# Side-chain swaps in a minibinder against an SRPBCC family protein

The target was an SRPBCC family protein from Bacteroidota.

Target sequence: MIIQKEIIVNKNVADSWKLLGPGFADIYLWASSVNHTEPKGEGFNGATCSERGCETAMGAIKEKILQYSETEHLVKFDIYQGLPAMVKKAIHTWQVTSVGNDKSKFVLNADIQFGGFMGMMMQPMMKIMMSKMFKTMTEDFKYYVEYGKPSESKLKAIKK

Starting minibinder: KKSKEEIEELIKELEDAVKFLKKWRDYFTEQDDDDDEVVKIVKHFMKYLIFILEKLIEKLKKN

Modelled complex:
């Protein structure tokens, strides 16, 4: 299944990209669902790392960068460890694009496939729940880029 | 009817699903600002699904 969320950020694409690409290992600073992040591995195409270990509200995961483009302001990554067996694929493509003067658009695309009977039964419910979490993540991204500090949602998550 | 090995595999899959659902349940329970009616309905359904799956696991383990 594919979940895509978009949000307008009131900063230019370079400012937004700084958090998305160069700040790849800094996701725990802004994302409400991510508590800690450790970068790992040698980077490529301008990336400073090739992998990201995240401690999230849903558990610890490991992610590896599949594609990194400074010219397209795009990061594609695979969650390859920490998901239950019924999640057969979890590939993200995150991108920022320019939408005029001093504005950009953040697009979060998640390609998540559930397998087996249990996975197929749970998929419609999980699509709704994951869509809500990803929407919050785009809002957290926007807030951090625009104001340089965590959103209220992130501050609540930290106090817990 | 399934072999003991097949039943044990099913129990593992159900237990993993329950763990996963419980993490999502807990995440959204801690978020007090959700007013969307569809999300509220899905939250209640998720709690009920966890309960049903735990009962199924109990029954499978009694064999």

Every structure and binding outcome described here was predicted by computation, and none was measured experimentally.

## K23→Y + D34→W

The mutant K23→Y + D34→W greatly underperformed the starting design in silico. In the binder's first helix, Y23 kept the lysine's contact with target M58 and reached target A57, while binder Y27 lost target S33 and A57. In the loop, W34 gave up the aspartate's faint contact with target K132 and found no lasting partner. The tyrosines may have competed for space, but either swap could have been responsible. The starting design remained the parent sequence, on which further swaps were made.

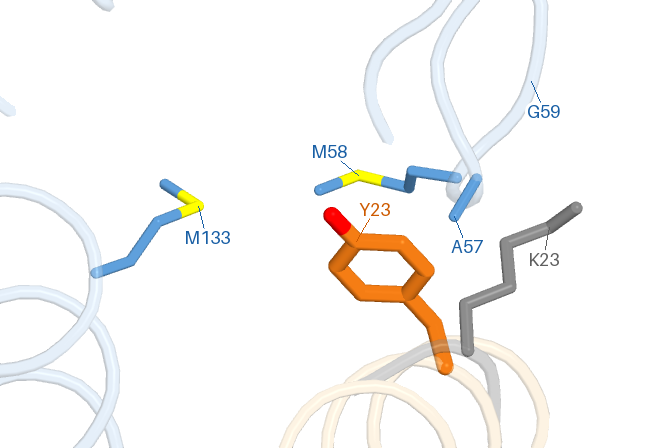
K23→Y near target A57, M58 and M133, with the old side chain in gray, the new one in orange and target residues in blue. Only one of the repeated predictions is pictured each time, with dashes for its possible hydrogen bonds; the description keeps to bonds found in a majority of the models.

## F20→Y + E30→T

Predicted binding was stronger with F20→Y + E30→T, and this mutant became the parent sequence. Both swaps lay in the first helix. Y20 still covered target P84, M86 and M126 but lost M130, and T30 stayed against target K160 without the earlier backbone hydrogen bond. Elsewhere, binder L14 reached target M118 and binder Q31 hydrogen-bonded to target S153, which may have outweighed the losses.

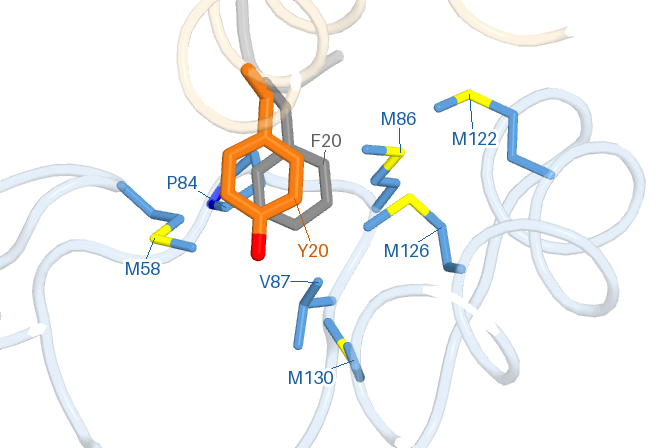
F20→Y among target P84, M86, M126 and M130.

## F28→I + D35→Q

F28→I + D35→Q was predicted to be harmful and was dropped. Isoleucine preserved the first-helix phenylalanine's contacts with target M129 and K132, but neutral Q35 in the loop lost the aspartate's salt bridge to that lysine. The missing charge or the smaller hydrophobic surface could have explained the decline.

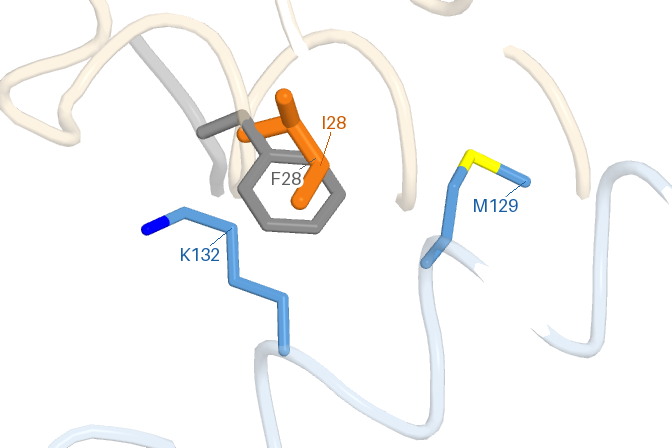
F28→I beside target M129 and K132.

## K23→R + Y27→F + M46→F

With K23→R + Y27→F + M46→F, predicted binding was far weaker, so the parent sequence stood. R23 added a hydrogen bond to the backbone of target M58, F27 added target S32 to the tyrosine's partners, and F46 in the second helix retained target M125 and M129. Binder D35 lost its salt bridge to target K132, but otherwise the contacts did little to explain so large a drop.

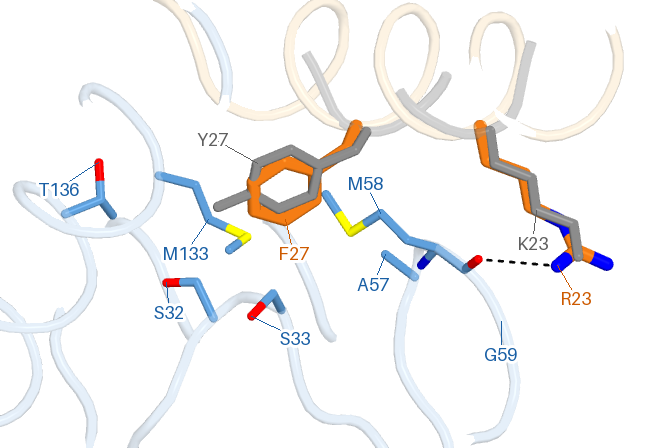
Y27→F and K23→R near target S32, S33, A57, M58 and M133.

## D32→Q + F45→W

The mutant D32→Q + F45→W underperformed in silico and was set aside. Loop residue D32 had grazed target K156, and glutamine only added similarly faint contacts with target K132 and T136. In the second helix, W45 lay against target M125 as phenylalanine had, so the larger ring gained no partner. The salt bridge to target K132 passed from binder D35 to D36. No clear cause emerged from these changes.

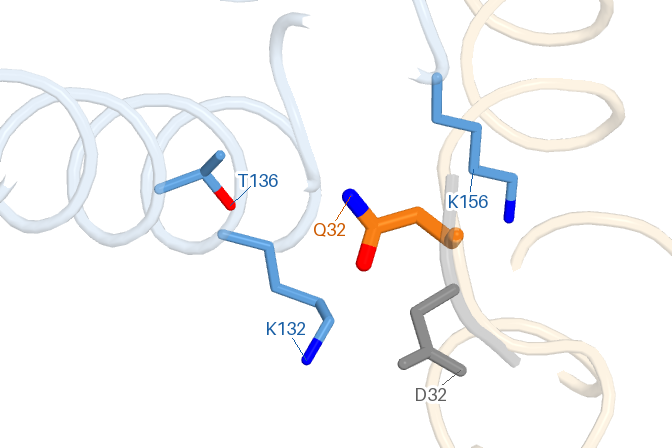
D32→Q near target K132, T136 and K156.

## K23→H + Y27→L

K23→H + Y27→L was predicted to be very harmful and was not kept. H23 stayed on target M58 and hydrogen-bonded to the backbone of A57. L27 retained target A57 and M133 but lost S33 and M58, and binder Q31 lost its bond to target S153. Leucine probably could not span this patch as a flat aromatic ring did, although its effect was not separated from the histidine's.

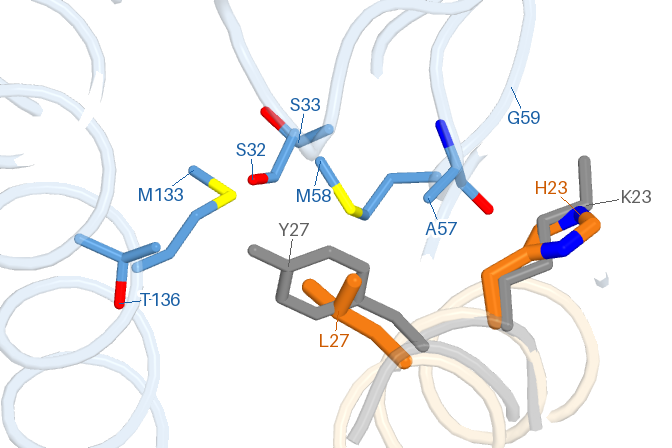
Y27→L and K23→H near target S33, A57, M58 and M133.

## L21→V + K23→Q + V42→A

Predicted binding was weaker for L21→V + K23→Q + V42→A, leaving the parent sequence unchanged. Q23 kept target M58, but V21 in the first helix scarcely reached target M122, the leucine's partner. In the second helix, V42 had met target M125, I128 and M129, whereas alanine merely brushed M129. The shorter side chains plausibly left this hydrophobic surface less well covered.

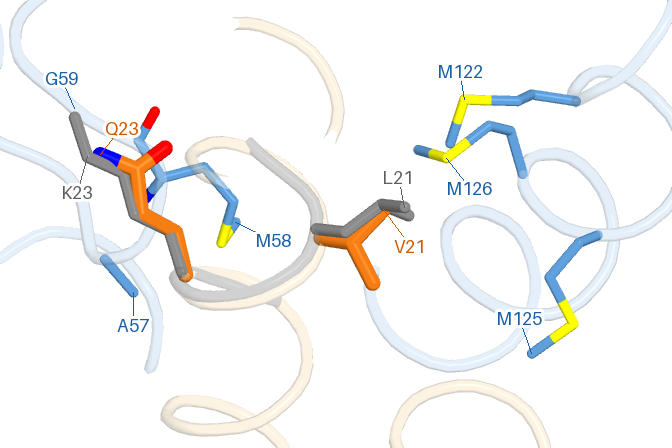
K23→Q and L21→V with target M58, M122, M125 and M126.

## Y27→W + V42→N

Y27→W + V42→N was predicted to be harmless, but offered no advantage and was not adopted. W27 kept target S33, A57, M58 and M133, consistent with room for a large aromatic group. Polar N42 retained target M125 and I128 but lost M129. New contacts, including binder K43 with target M129 and binder V38 with target I128, may have compensated.

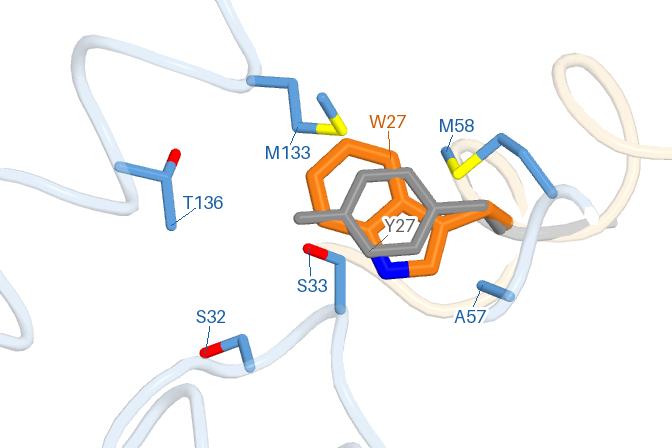
Y27→W among target S33, A57, M58 and M133.

## Y20→K + F28→L

The mutant Y20→K + F28→L underperformed by a wide margin in silico and was discarded. K20 kept target P84 but lost M86 and M126, while L28 kept target M129 but lost K132. A charged lysine was probably a poor substitute for a ring among methionines, though removing the ring at binder position 28 may also have mattered.

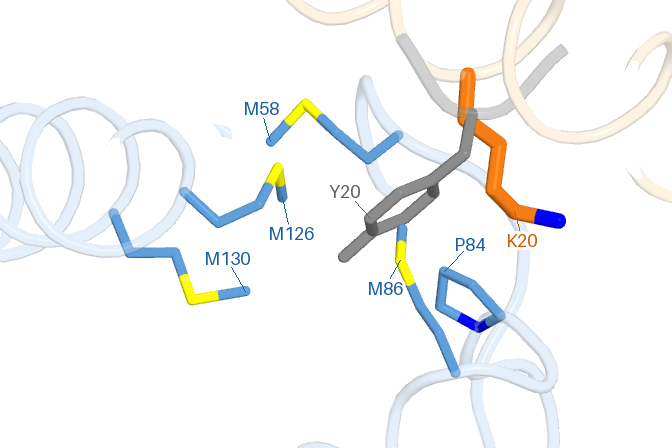
Y20→K near target P84, M86 and M126.

## L14→I + Y20→F

Predicted binding was about the same after L14→I + Y20→F, and the parent sequence was retained. In the first helix, I14 met target M118 as leucine had, and F20 preserved the contacts with target P84, M86 and M126. This suggested that the ring at binder position 20 mattered more than its hydroxyl group.

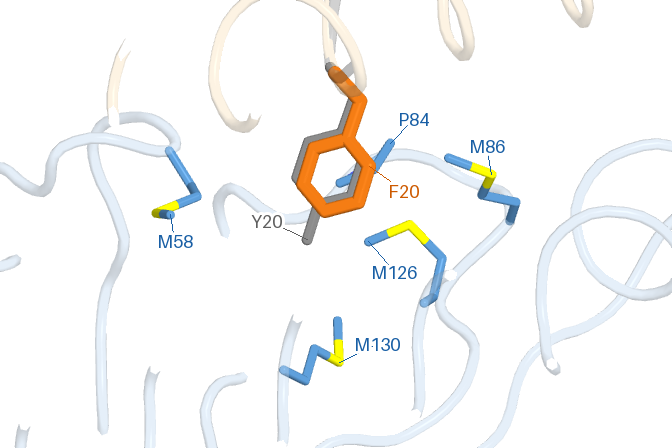
Y20→F near target P84, M86 and M126.

## L21→V + L53→D

L21→V + L53→D made predicted binding much weaker and was rejected. V21 still contacted target M122, and D53 in the second helix took over the leucine's contact with target M118. The partners were unchanged, but a carboxylate now lay against a nonpolar side chain, where shedding water would be costly. The shorter valine may have added to the penalty.

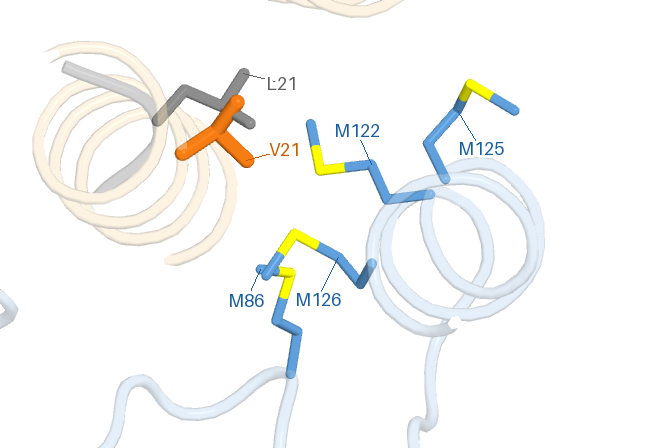
L21→V with target M86, M122, M125 and M126.

## F28→E + T30→Y

The mutant F28→E + T30→Y roughly matched the parent sequence in silico and did not replace it. E28 left target M129 and K132 for a salt bridge with K160. Y30 extended the threonine's contact with target K160 to S153, K156 and A157. Meanwhile, binder L14 lost target M118 and binder Y27 lost target S33 and A57, suggesting a shifted pose whose gains and losses balanced.

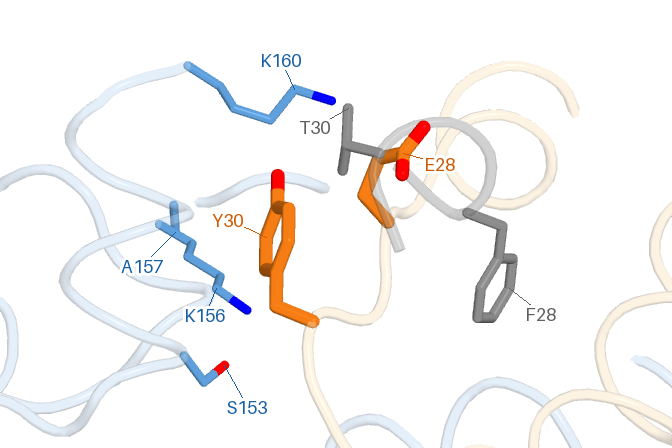
T30→Y and F28→E near target S153, K156, A157 and K160, with the old binder superposed on the new pose.

## Y20→E + Y27→N

Y20→E + Y27→N was predicted to be severely harmful and was abandoned. Y20 had covered target P84, M86 and M126, and Y27 had covered target S33, A57, M58 and M133. The mutant could not be placed reliably on the target, so no new contacts could be assigned. Exchanging both rings for smaller polar groups presumably removed important hydrophobic anchoring.

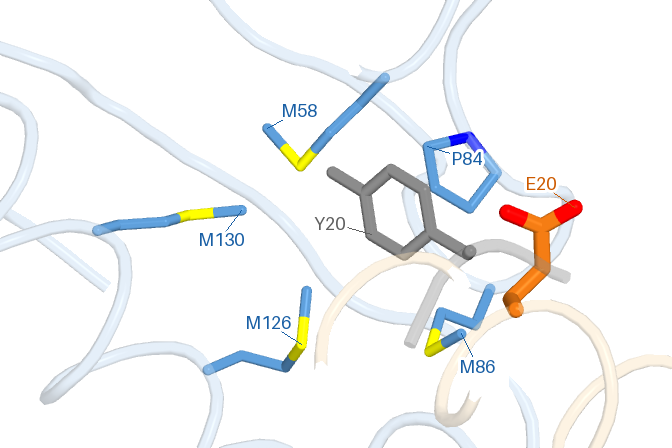
Y20→E with target P84, M86 and M126.

## D16→E + A17→L

The mutant D16→E + A17→L outperformed the parent sequence in silico and took its place. In the first helix, D16 had lacked a stable partner, whereas the longer E16 reached target P84 and hydrogen-bonded to the backbone of A85. A17 had only skimmed target M118 and M122, but leucine settled against both and against M86. Greater reach probably filled unused space, although neither swap was tested alone.

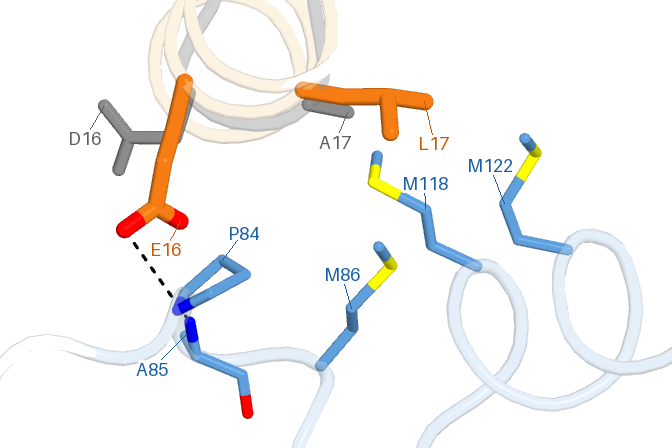
A17→L and D16→E among target P84, A85, M86, M118 and M122.

## Q31→I + V42→I

Q31→I + V42→I left predicted binding essentially unchanged and was not taken up. At the end of the first helix, I31 traded the glutamine's hydrogen bond to target S153 for glancing contacts. I42 kept the valine's partners, target I128 and M129, and added K132. Binder D36 replaced D33 and D35 in pairing with that lysine. The gains and losses may have cancelled.

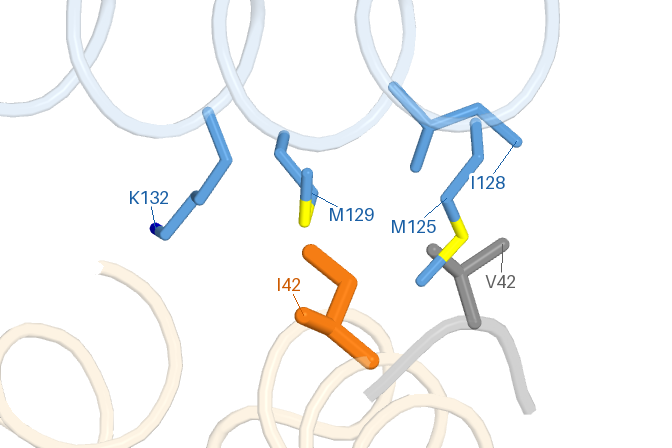
V42→I beside target M125, I128, M129 and K132.

## L21→E + F28→H + F45→I

Predicted binding was far weaker with L21→E + F28→H + F45→I, so the parent sequence stayed. E21 placed a charge against target M122 and M126, where leucine had met M122. H28 kept the phenylalanine's partners and hydrogen-bonded to the backbone of target M129, while I45 nearly lost target M125. Binder L17 also lost target M118, and binder Y20 lost target M86 and M126. The charge may have disturbed neighboring packing, but no single swap could be blamed.

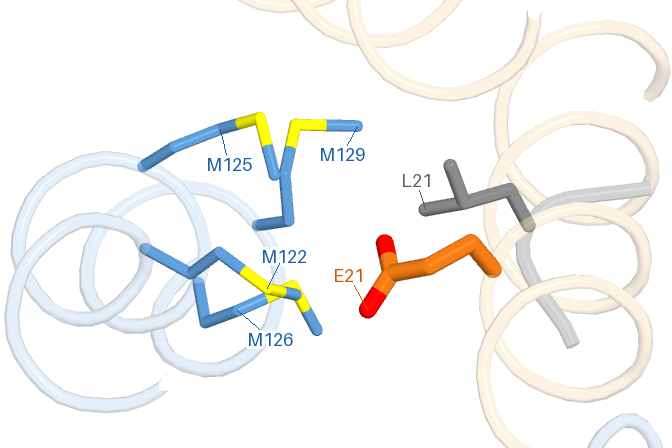
L21→E among target M122, M125, M126 and M129.

## Q31→I + D32→E + V42→I

Q31→I + D32→E + V42→I was predicted to be helpful, and all three swaps were kept. I31 lay against target A157 with a backbone hydrogen bond to K156, and I42 again added target K132. In the loop, D32 had formed a salt bridge with target K156. E32 instead paired with target K132, hydrogen-bonded to T136 and made a backbone hydrogen bond to K156. Because the two isoleucines had been neutral without it, D32→E accounted for the gain in this background, probably through its longer reach.

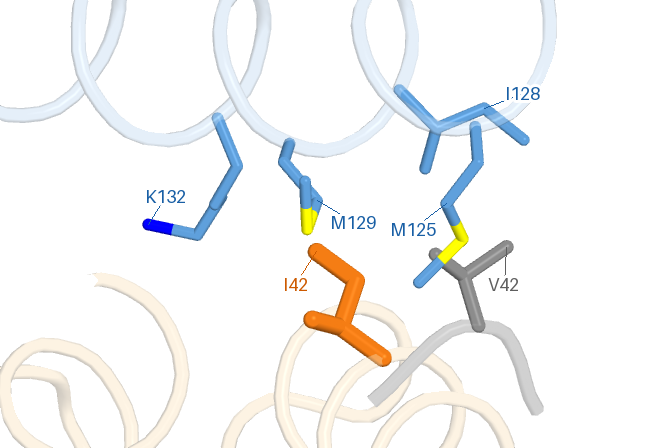
V42→I with target M125, I128, M129 and K132.

## The final design and what the predictions favored

This last mutant was the best design overall, with predicted binding far stronger than at the start and a confidently modelled interface. It carried D16→E + A17→L + F20→Y + E30→T + Q31→I + D32→E + V42→I.

Final sequence: KKSKEEIEELIKELEELVKYLKKWRDYFTTIEDDDDEVVKIIKHFMKYLIFILEKLIEKLKKN

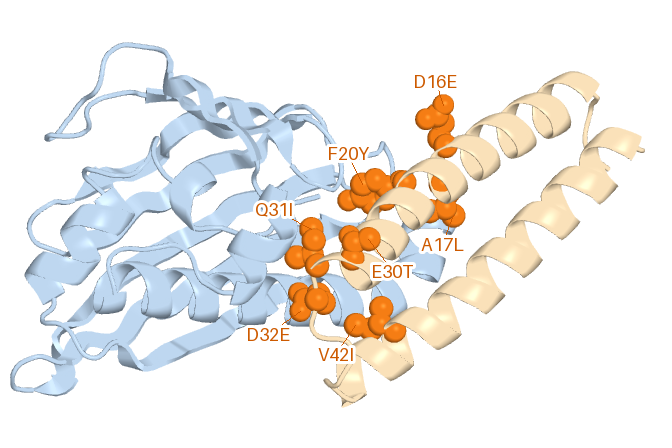
The final complex, with the target in pale blue, the binder in pale orange and side chains that differ from the start as orange spheres.

The predictions favored broad hydrophobic coverage of the target's methionine-rich face. On the binder's first helix, this meant aliphatic side chains at positions 14, 17 and 21 against target M86, M118 and M122, together with tyrosine or phenylalanine at binder position 20 and tyrosine or tryptophan at 27. Binder W24 lay centrally against target M58, M126, M129, M130 and M133, but was never varied. Binder F28, I42, F45, M46 and L49 completed the cover along target M122 to K132.

At the polar edge, the predictions favored an acidic binder loop, with glutamate at position 32 reaching target K132 and T136 and an aspartate nearby also pairing with the lysine. They also supported keeping binder K23, since every mutant that replaced it underperformed, though always alongside other swaps.

Mutants that put a charge at binder position 20, 21 or 53, shortened L21 or removed the ring at 27 were disfavored, and added hydrogen bonds did not rescue them. Overall, the predictions favored preserving the aromatic core and modestly lengthening side chains that fell short of the target.